# Binding the Surface of Aphrodita Nerve Myoglobin

Nerve myoglobin from Aphrodita poses a problem of mixed chemistry. At the site considered here, hydrophobic side chains lie among acidic and basic ones, spread over helices and loops. A partner has to cover the nonpolar surface without leaving polar groups buried and unpaired.

The target sequence: MAGLSGADIAVIRSTWAKVQGSGSATDIGRSIFIKFFELDPAAQNEFPCKGESLAALKTNVLLGQHGAKFMEYITTAVNGLDDYAGKAHGPLTELGSRHKTRGTTPANFGKAGEALLAILASVVGGDFTPAAKDAWTKVYNTISSTMQAAL

The starting design, a 66-residue helical minibinder: SEEEYEGMSEEEKDNLQIQLYRLMNLAMIANDKEAFKEYFEQAKPLLSEDQAEFLQEVKDEFQAQQ

Predicted starting complex, target first:
């Protein structure tokens, strides 16, 4: 994993544990996608919550299921940070290949990353230091690159 | 049916797609796998290839749950 120190991995894992402990994967994942749709409204049209107001999305079960799946992939990446090639690269490459037909663009991945960082900042609070933000940016860029390369 | 949908305007198809998504959401709330499957089959002719692939993943996950 390019540019990740042991300290980076430690802060990513501690902040992710705090996110996972703050609520259900369904609720947290839904919040990330709601933030993503706030940043990129057109992206919502590709999801089975097309046509719904952002307020209605807070209880949308289809989105919650997808949000929980997204949380699972991030967890896989976080757990595999010590051996990304052996533990995370394969599953994320497979996930990226399944997005091949969705017309997913680098801009879409960028907005999804912004949404993830925004939710991390909100949930983690003061422990989401500039150092934590920098570490998470590196990790998300690597996840995104892995998925985009599989497109 | 697919033939019936071919006679609809793009706006009418769009509205029906959104309503079928809402019905699928309600079926998930009720844990009604059969209703979900029925709505899914009705939605399929209205979906782009990308939308269909996404929704197929949702269906597979929901149907596999105990």
């Amino acid at each position: 994993m390019a540019g990740l120190s042991g300290a980076d991995i430690a802060v990513i894992r501690s902040t992710w544990a705090k996110v996972q402990g703050s609520g259900s994967a369904t609720d947290i994942g839904r919040s990330i996608f709601i933030k993503f749709f706030e940043l990129d409204p057109a992206a919502q049209n590709e999801f089975p919550c097309k046509g719904e107001s952002l307020a209605a999305l807070k209880t949308n079960v289809l989105l919650g299921q997808h949000g929980a799946k997204f949380m699972e992939y991030i967890t896989t990446a976080v757990n595999g940070l010590d051996d990304y090639a052996g533990k995370a690269h394969g599953p994320l490459t497979e996930l990226g290949s399944r997005h091949k037909t969705r017309g997913t663009t680098p801009a879409n991945f960028g907005k999804a990353g912004e949404a993830l960082l925004a939710i991390l900042a909100s949930v983690v609070g003061g422990d989401f230091t500039p150092a934590a933000k920098d570490a998470w940016t590196k990790v998300y860029n690597t996840i995104s690159s892995t998925m985009q390369a599989a497109l | 049916s697919e033939e019936e949908y071919e006679g609809m305007s793009e706006e009418e198809k769009d509205n029906l797609q959104i309503q079928l998504y809402r019905l699928m959401n309600l079926a998930m709330i009720a844990n009604d796998k059969e209703a979900f499957k029925e709505y899914f089959e009705q939605a399929k002719p209205l979906l782009s290839e990308d939308q269909a692939e996404f929704l197929q993943e949702v269906k597979d996950e929901f149907q596999a749950q105990q």

All structures and binding effects described here were computed, and none was measured. In each trial, one or two swaps were made in the best design so far, and the result was compared with that design.

## Trial 1: Aspartate 14 to asparagine

Swapping the binder's aspartate 14 to asparagine was predicted to leave the stability of the complex about the same. On the binder's second helix, a salt bridge to the target's Lys50 became a hydrogen bond, which may have been an adequate substitute. The starting design was retained.

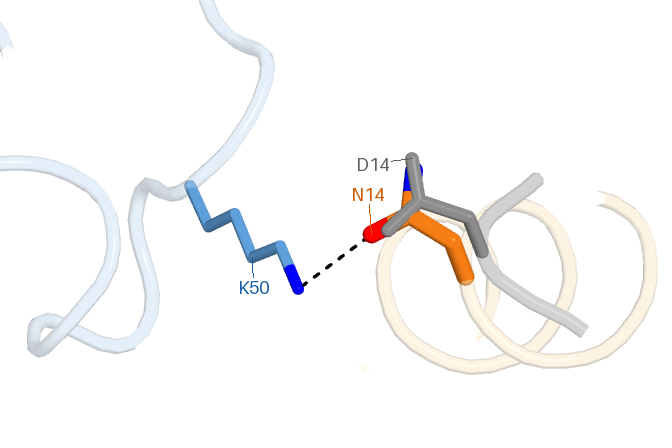
Aspartate 14 to asparagine beside Lys50, with the old side chain gray, the new one orange and the target's residues blue. Dashes in these pictures mark polar contacts in a single prediction; the discussion ignores those that don't recur across predictions.

## Trial 2: Aspartate 50 to glutamine

Changing aspartate 50 to glutamine was predicted to stabilize the complex greatly. The aspartate, on the binder's fourth helix, had hydrogen-bonded to the backbone of the target's Arg102 and Gly103, but lay close to the like charge of Glu46. Glutamine gave up those bonds, rested against Arg102 and probably relieved the repulsion.

Elsewhere, the binder's Gln17 and Tyr21 drew away from the target's Lys50, and Tyr21 gained contact with Cys49 and a hydrogen bond to Asn60. This became the best design so far.

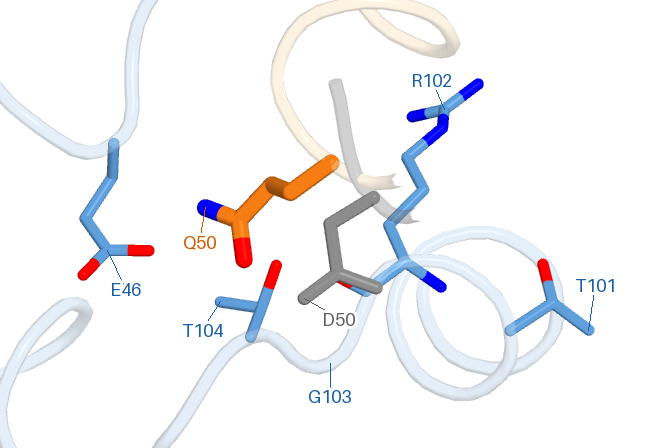
Aspartate 50 to glutamine near the target's Glu46, Thr101, Arg102 and Gly103.

## Trial 3: Phenylalanine 54 to tyrosine

A large predicted destabilization followed the swap of phenylalanine 54 to tyrosine, and it was dropped. The fourth-helix ring still met the target's Phe47, Pro48 and His66, adding contact with Arg102 and a hydrogen bond to His66. However, the binder's Tyr21 left the target's Asn60 for Lys50. The hydroxyl may have crowded the site or been costly to strip of water.

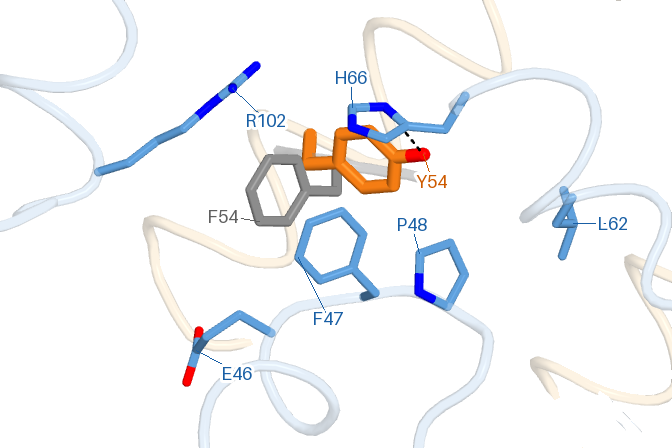
Phenylalanine 54 to tyrosine among the target's Phe47, Pro48, His66 and Arg102.

## Trial 4: Glutamate 57 to lysine

Glutamate 57 to lysine was predicted to destabilize the complex. The fourth-helix glutamate had formed a salt bridge with the target's Arg102, whereas lysine put a positive charge near Arg98. Trading attraction for repulsion was the likely cause, and glutamate stayed.

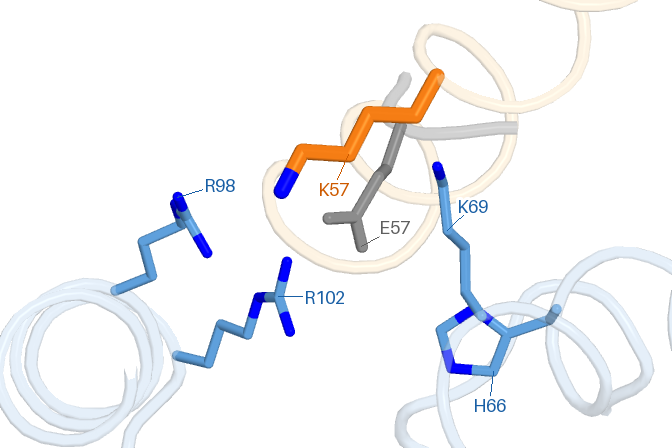
Glutamate 57 to lysine near the target's Arg98 and Arg102.

## Trial 5: Glutamine 17 to isoleucine

With glutamine 17 changed to isoleucine, the complex was predicted to be less stable. The second-helix glutamine had only grazed the target's Pro48 and Lys50, and isoleucine grazed Lys50 alone. Such faint contacts explained little, although the binder's Tyr21 again lost its bond to the target's Asn60. The swap was discarded.

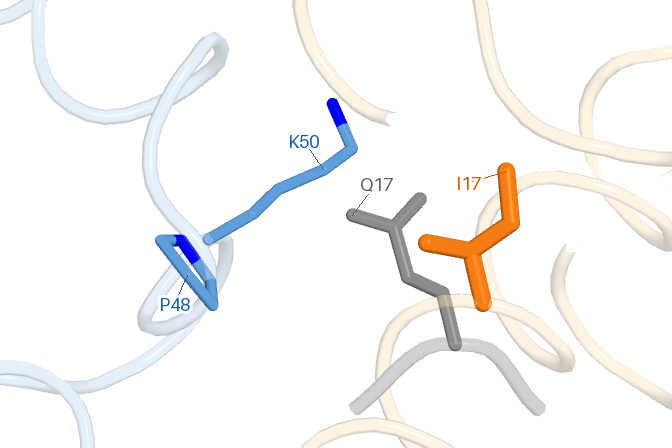
Glutamine 17 to isoleucine beside the target's Pro48 and Lys50.

## Trial 6: Arginine 22 to leucine

Replacing arginine 22 with leucine was predicted to destabilize the complex severely. Arginine had reached from the second helix to form a salt bridge with the target's Glu52, which leucine scarcely approached. The binder's Ile18 also lost touch with the target's Gly51, as did its Asn25 with Asn60. The charge pair apparently helped hold the helix against this loop, and it was kept.

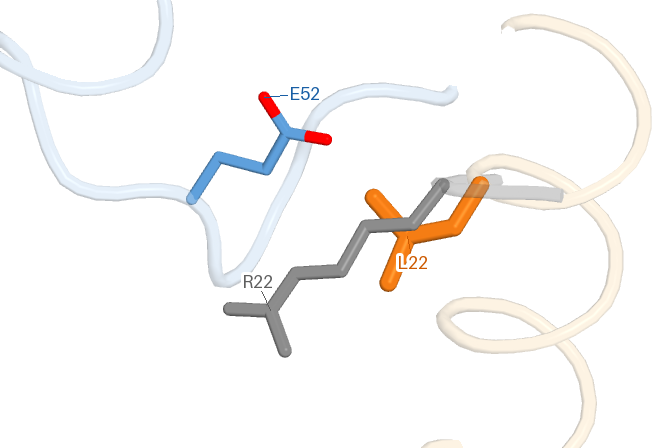
Arginine 22 to leucine opposite the target's Glu52.

## Trial 7: Aspartate 14 to glutamate and valine 58 to leucine

Together, aspartate 14 to glutamate and valine 58 to leucine made no appreciable difference to predicted stability. Glutamate formed a salt bridge with the target's Lys50, by now almost beyond the aspartate's reach. On the fourth helix, leucine kept valine's contact with the target's Leu62 and added Gln65. The extra contacts brought no evident net benefit, and neither swap was adopted.

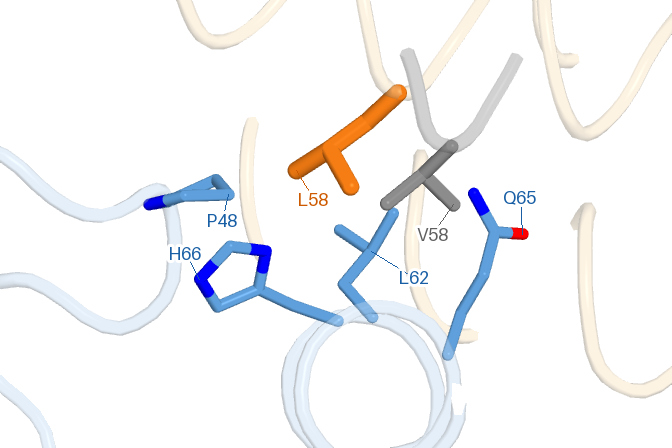
Valine 58 to leucine near the target's Leu62 and Gln65.

## Trial 8: Phenylalanine 62 to threonine

The swap of phenylalanine 62 to threonine was predicted to destabilize the complex and was set aside. Late in the fourth helix, phenylalanine had just brushed the target's Gln65, and threonine made no lasting contact. The binder's Asn25 also parted from the target's Asn60. The ring may have supported the binder's own fold, but the contacts left the cause unclear.

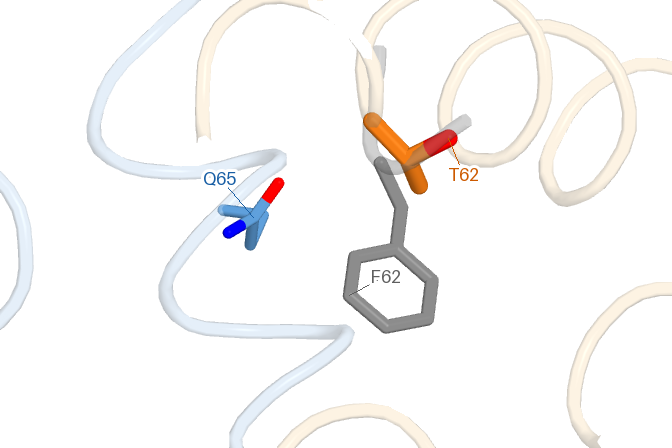
Phenylalanine 62 to threonine near the target's Gln65.

## Trial 9: Asparagine 25 to aspartate and glutamate 61 to threonine

Combining asparagine 25 to aspartate with glutamate 61 to threonine lowered the predicted stability of the complex. On the second helix, aspartate preserved hydrogen bonds to the backbone of the target's Val61 and Leu62 but lost the one to Asn60. On the fourth, threonine still touched the target's Gln65 but forfeited a salt bridge to Lys69. Either loss could have mattered, and both swaps were dropped.

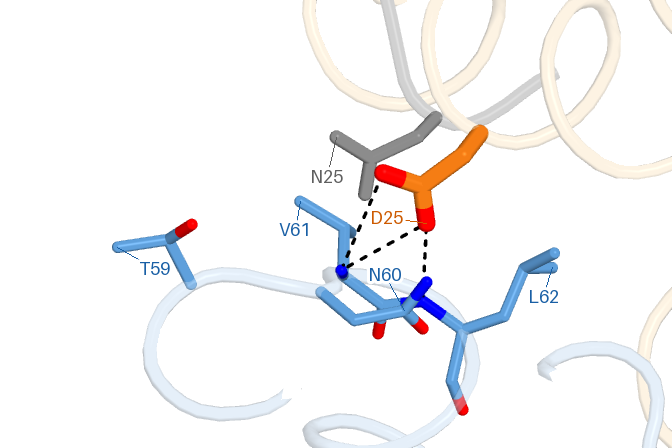
Asparagine 25 to aspartate beside the target's Asn60, Val61 and Leu62.

## Trial 10: Valine 58 to serine

Predicted stability was essentially unchanged by valine 58 to serine. Valine had leaned on the target's Leu62, while the smaller serine only skimmed Leu62 and Gln65. Since leucine had also been tolerated in a paired swap, this position seemed to contribute little. Valine remained.

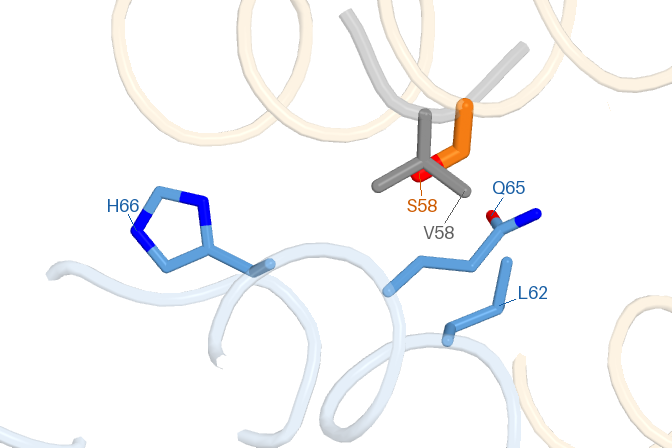
Valine 58 to serine near the target's Leu62 and Gln65.

## Trial 11: Phenylalanine 54 to tryptophan

Phenylalanine 54 to tryptophan was predicted to destabilize the complex greatly and was not kept. The larger ring met the same target residues, Phe47, Pro48 and His66, while the binder's Tyr21 slipped from the target's Asn60 back to Lys50. As with tyrosine, added bulk may have disturbed the seating of the whole binder.

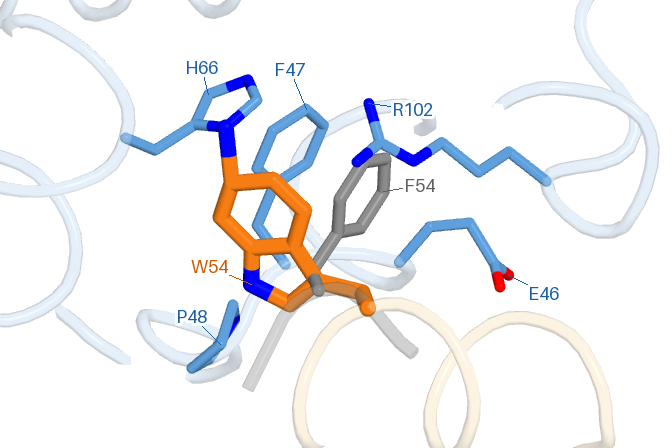
Phenylalanine 54 to tryptophan among the target's Phe47, Pro48 and His66.

## Trial 12: Phenylalanine 54 to glutamine

Turning phenylalanine 54 to glutamine also destabilized the predicted complex, though less than the larger rings had. Glutamine touched the target's Phe47 and hydrogen-bonded to His66, but lost Pro48, and the binder's Tyr21 shifted as before. Taken together, the variants suggested a preference for a nonpolar side chain no larger than phenylalanine, which stayed.

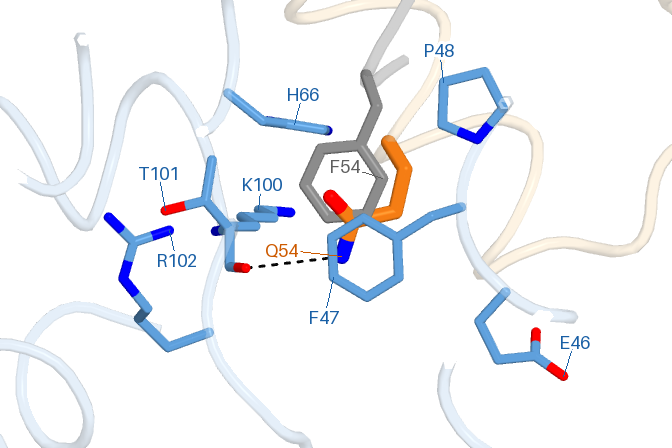
Glutamine in place of phenylalanine 54, with the target's Phe47, Pro48 and His66.

## Trial 13: Methionine 28 to asparagine

The complex was predicted to lose stability when methionine 28 was swapped to asparagine. Both side chains reached from the second helix to the target's Val61 and Leu62. Asparagine added a hydrogen bond to Gln65, while the binder's Tyr21 lost its bond to the target's Asn60. A small amide was probably a poorer cover for this hydrophobic pair, and methionine was retained.

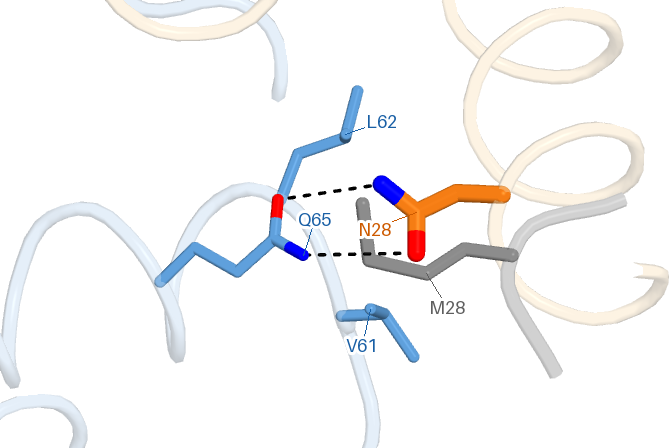
Methionine 28 to asparagine near the target's Val61, Leu62 and Gln65.

## Trial 14: Glutamine 51 to tryptophan

Exchanging glutamine 51 for tryptophan was predicted to stabilize the complex. The fourth-helix glutamine had lain against the target's Phe47 and Pro48, hydrogen-bonding to the backbone of Asn45 and Phe47. Tryptophan bonded to the backbone of Glu46 instead and extended the contact to His66 and Arg102. Its broad ring probably buried more surface while still supplying a hydrogen-bond donor.

The binder's Phe54 ceded its contact with the target's Phe47, and its Gln17 and Arg22 gained hydrogen bonds to the target's Lys50 and Gly51 backbone, respectively. This was now the best design so far.

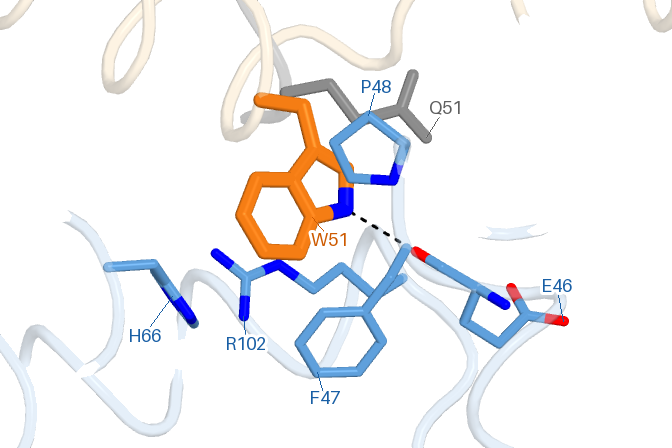
Glutamine 51 to tryptophan among the target's Glu46, Phe47, Pro48, His66 and Arg102, with the old binder laid onto the new pose.

## Trial 15: Asparagine 25 to aspartate and leucine 47 to phenylalanine

Pairing asparagine 25 to aspartate with leucine 47 to phenylalanine was predicted neither to stabilize nor to destabilize the complex noticeably. Aspartate again held the backbone of the target's Val61 and Leu62. Phenylalanine, in a binder loop, made fuller contact with the target's Pro48 than leucine had, but the binder's Gln17 lost its hold on that proline. Gains and losses may have canceled, and neither swap was carried forward.

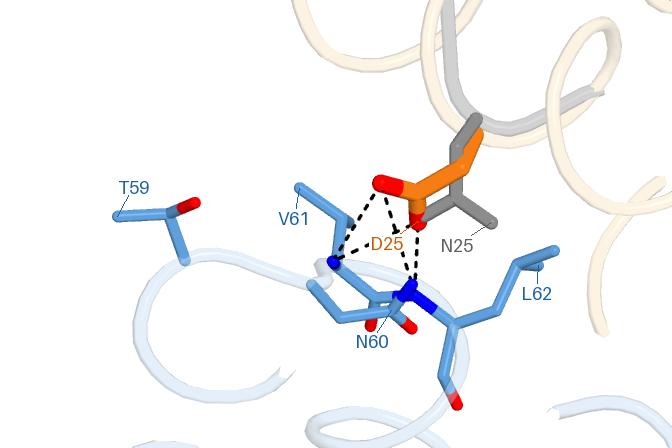
Asparagine 25 to aspartate alongside the target's Asn60, Val61 and Leu62.

## Trial 16: Asparagine 25 to tryptophan

Asparagine 25 to tryptophan brought a steep fall in predicted stability and was discarded. The ring spread across the target's Glu52, Ala56, Thr59, Asn60 and Leu62, but the hydrogen bonds to the backbone of Val61 and Leu62 disappeared. Broader contact apparently could not replace a small polar group matched to the main chain.

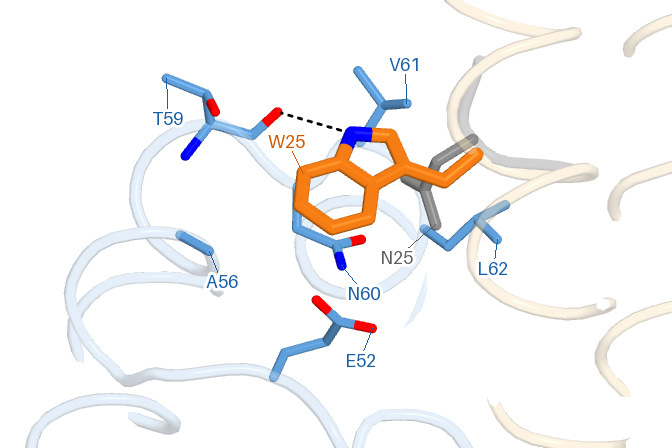
Asparagine 25 to tryptophan near the target's Glu52, Ala56, Thr59, Asn60 and Leu62.

## Trial 17: Asparagine 25 to glycine and isoleucine 29 to threonine

Changing asparagine 25 to glycine and isoleucine 29 to threonine was predicted to destabilize the complex sharply. Glycine lost the bonds to the target's Val61 and Leu62 backbone, and threonine, one turn along, hardly reached the Val61 that isoleucine had covered. Glycine may also have loosened the helix. The effects could not be separated, and both swaps were dropped.

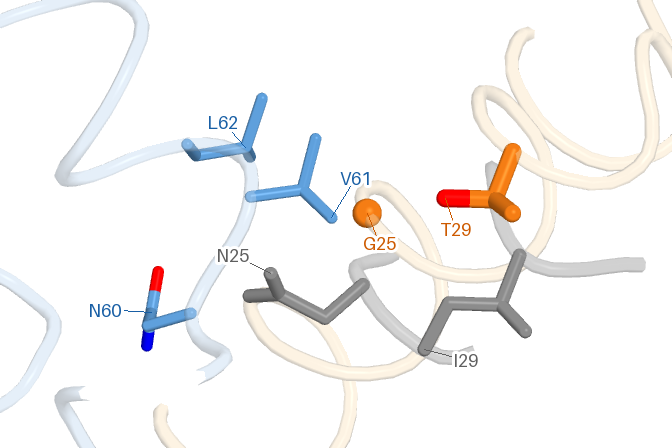
Asparagine 25 to glycine and isoleucine 29 to threonine facing the target's Val61 and Leu62.

## Trial 18: Asparagine 25 to phenylalanine and glutamine 50 to aspartate

Asparagine 25 to phenylalanine, made with glutamine 50 to aspartate, was predicted to destabilize the complex greatly. The binder could not be placed reliably, so its new contacts were unknown. The swaps removed asparagine's backbone-binding amide and a glutamine that by then touched the target's Arg98, Thr101 and Arg102. Earlier trials made both changes plausible causes, and neither was kept.

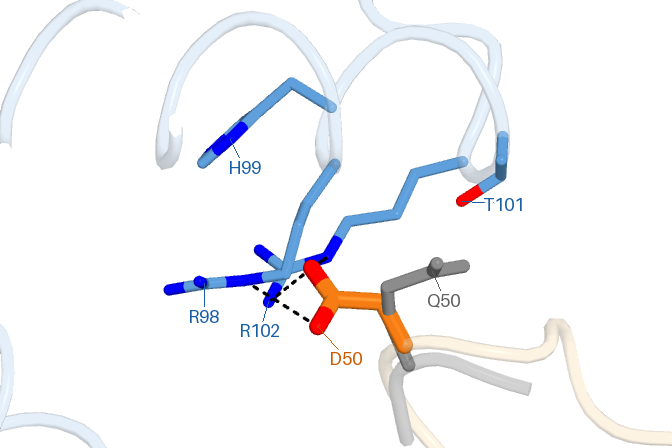
Glutamine 50 to aspartate, with the target's Arg98, His99, Thr101 and Arg102.

## Trial 19: Methionine 28 to tyrosine and glutamine 50 to tyrosine

Swapping methionine 28 to tyrosine and glutamine 50 to tyrosine was predicted to stabilize the complex, and both were adopted. The binder's Tyr28 kept contact with the target's Val61 but not Leu62. Its Tyr50 lay against the target's His66, Arg98, His99 and Arg102, hydrogen-bonding to His66 and, through backbone, to Thr101. Aromatic rings generally pair well with arginine and histidine, but neither swap was tested alone, so neither could be given the credit.

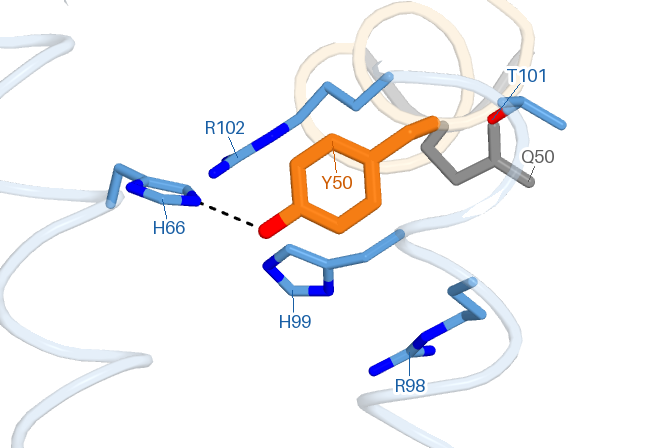
Glutamine 50 to tyrosine among the target's His66, Arg98, His99, Thr101 and Arg102.

## The final design

The best design overall differed from the start by methionine 28 to tyrosine, aspartate 50 to tyrosine and glutamine 51 to tryptophan. Its interface was modelled with confidence, and its complex was predicted to be far more stable than the original.

The final sequence: SEEEYEGMSEEEKDNLQIQLYRLMNLAYIANDKEAFKEYFEQAKPLLSEYWAEFLQEVKDEFQAQQ

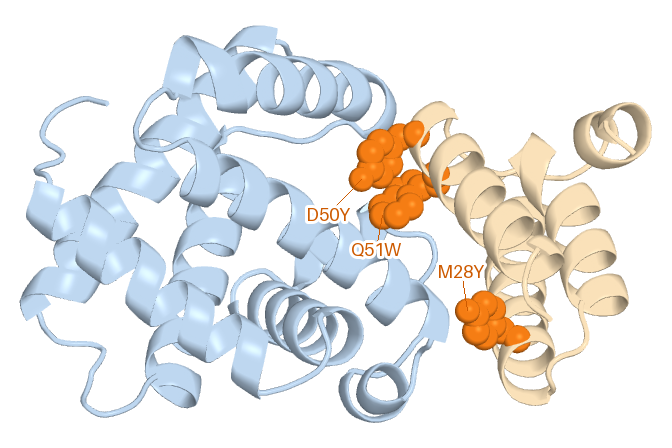
The whole final complex, with the target pale blue, the binder pale orange and the side chains that differ from the start as orange spheres.

## What this target asks of a binder

On the binder's second helix, the predictions favored Arg22 opposite the target's Glu52 and a small polar side chain at position 25, bonded to the backbone of the target's Val61 and Leu62. Asparagine served there, and aspartate was tolerated in one pairing. The binder's Tyr28 and Ile29 covered the target's Val61, while its Gln17 and Tyr21 hydrogen-bonded to the neighboring loops.

On the fourth helix, the predictions favored tryptophan at 51 against the target's Phe47 and Pro48, phenylalanine at 54 beside its His66, and an acid at 57 near its basic side chains. Position 50 did better uncharged, as glutamine or, in company with Tyr28, as tyrosine. Phenylalanine was preferred to threonine at 62 despite little contact, whereas positions 14 and 58 were permissive.

The predictions argued against aspartate at binder position 50, lysine at 57, leucine at 22, isoleucine at 17, asparagine at 28, a bulkier or more polar residue at 54, and swaps that removed the backbone bonds at 25. An added hydrogen bond did not by itself raise predicted stability: the side chain also had to suit its surroundings in size, polarity and charge.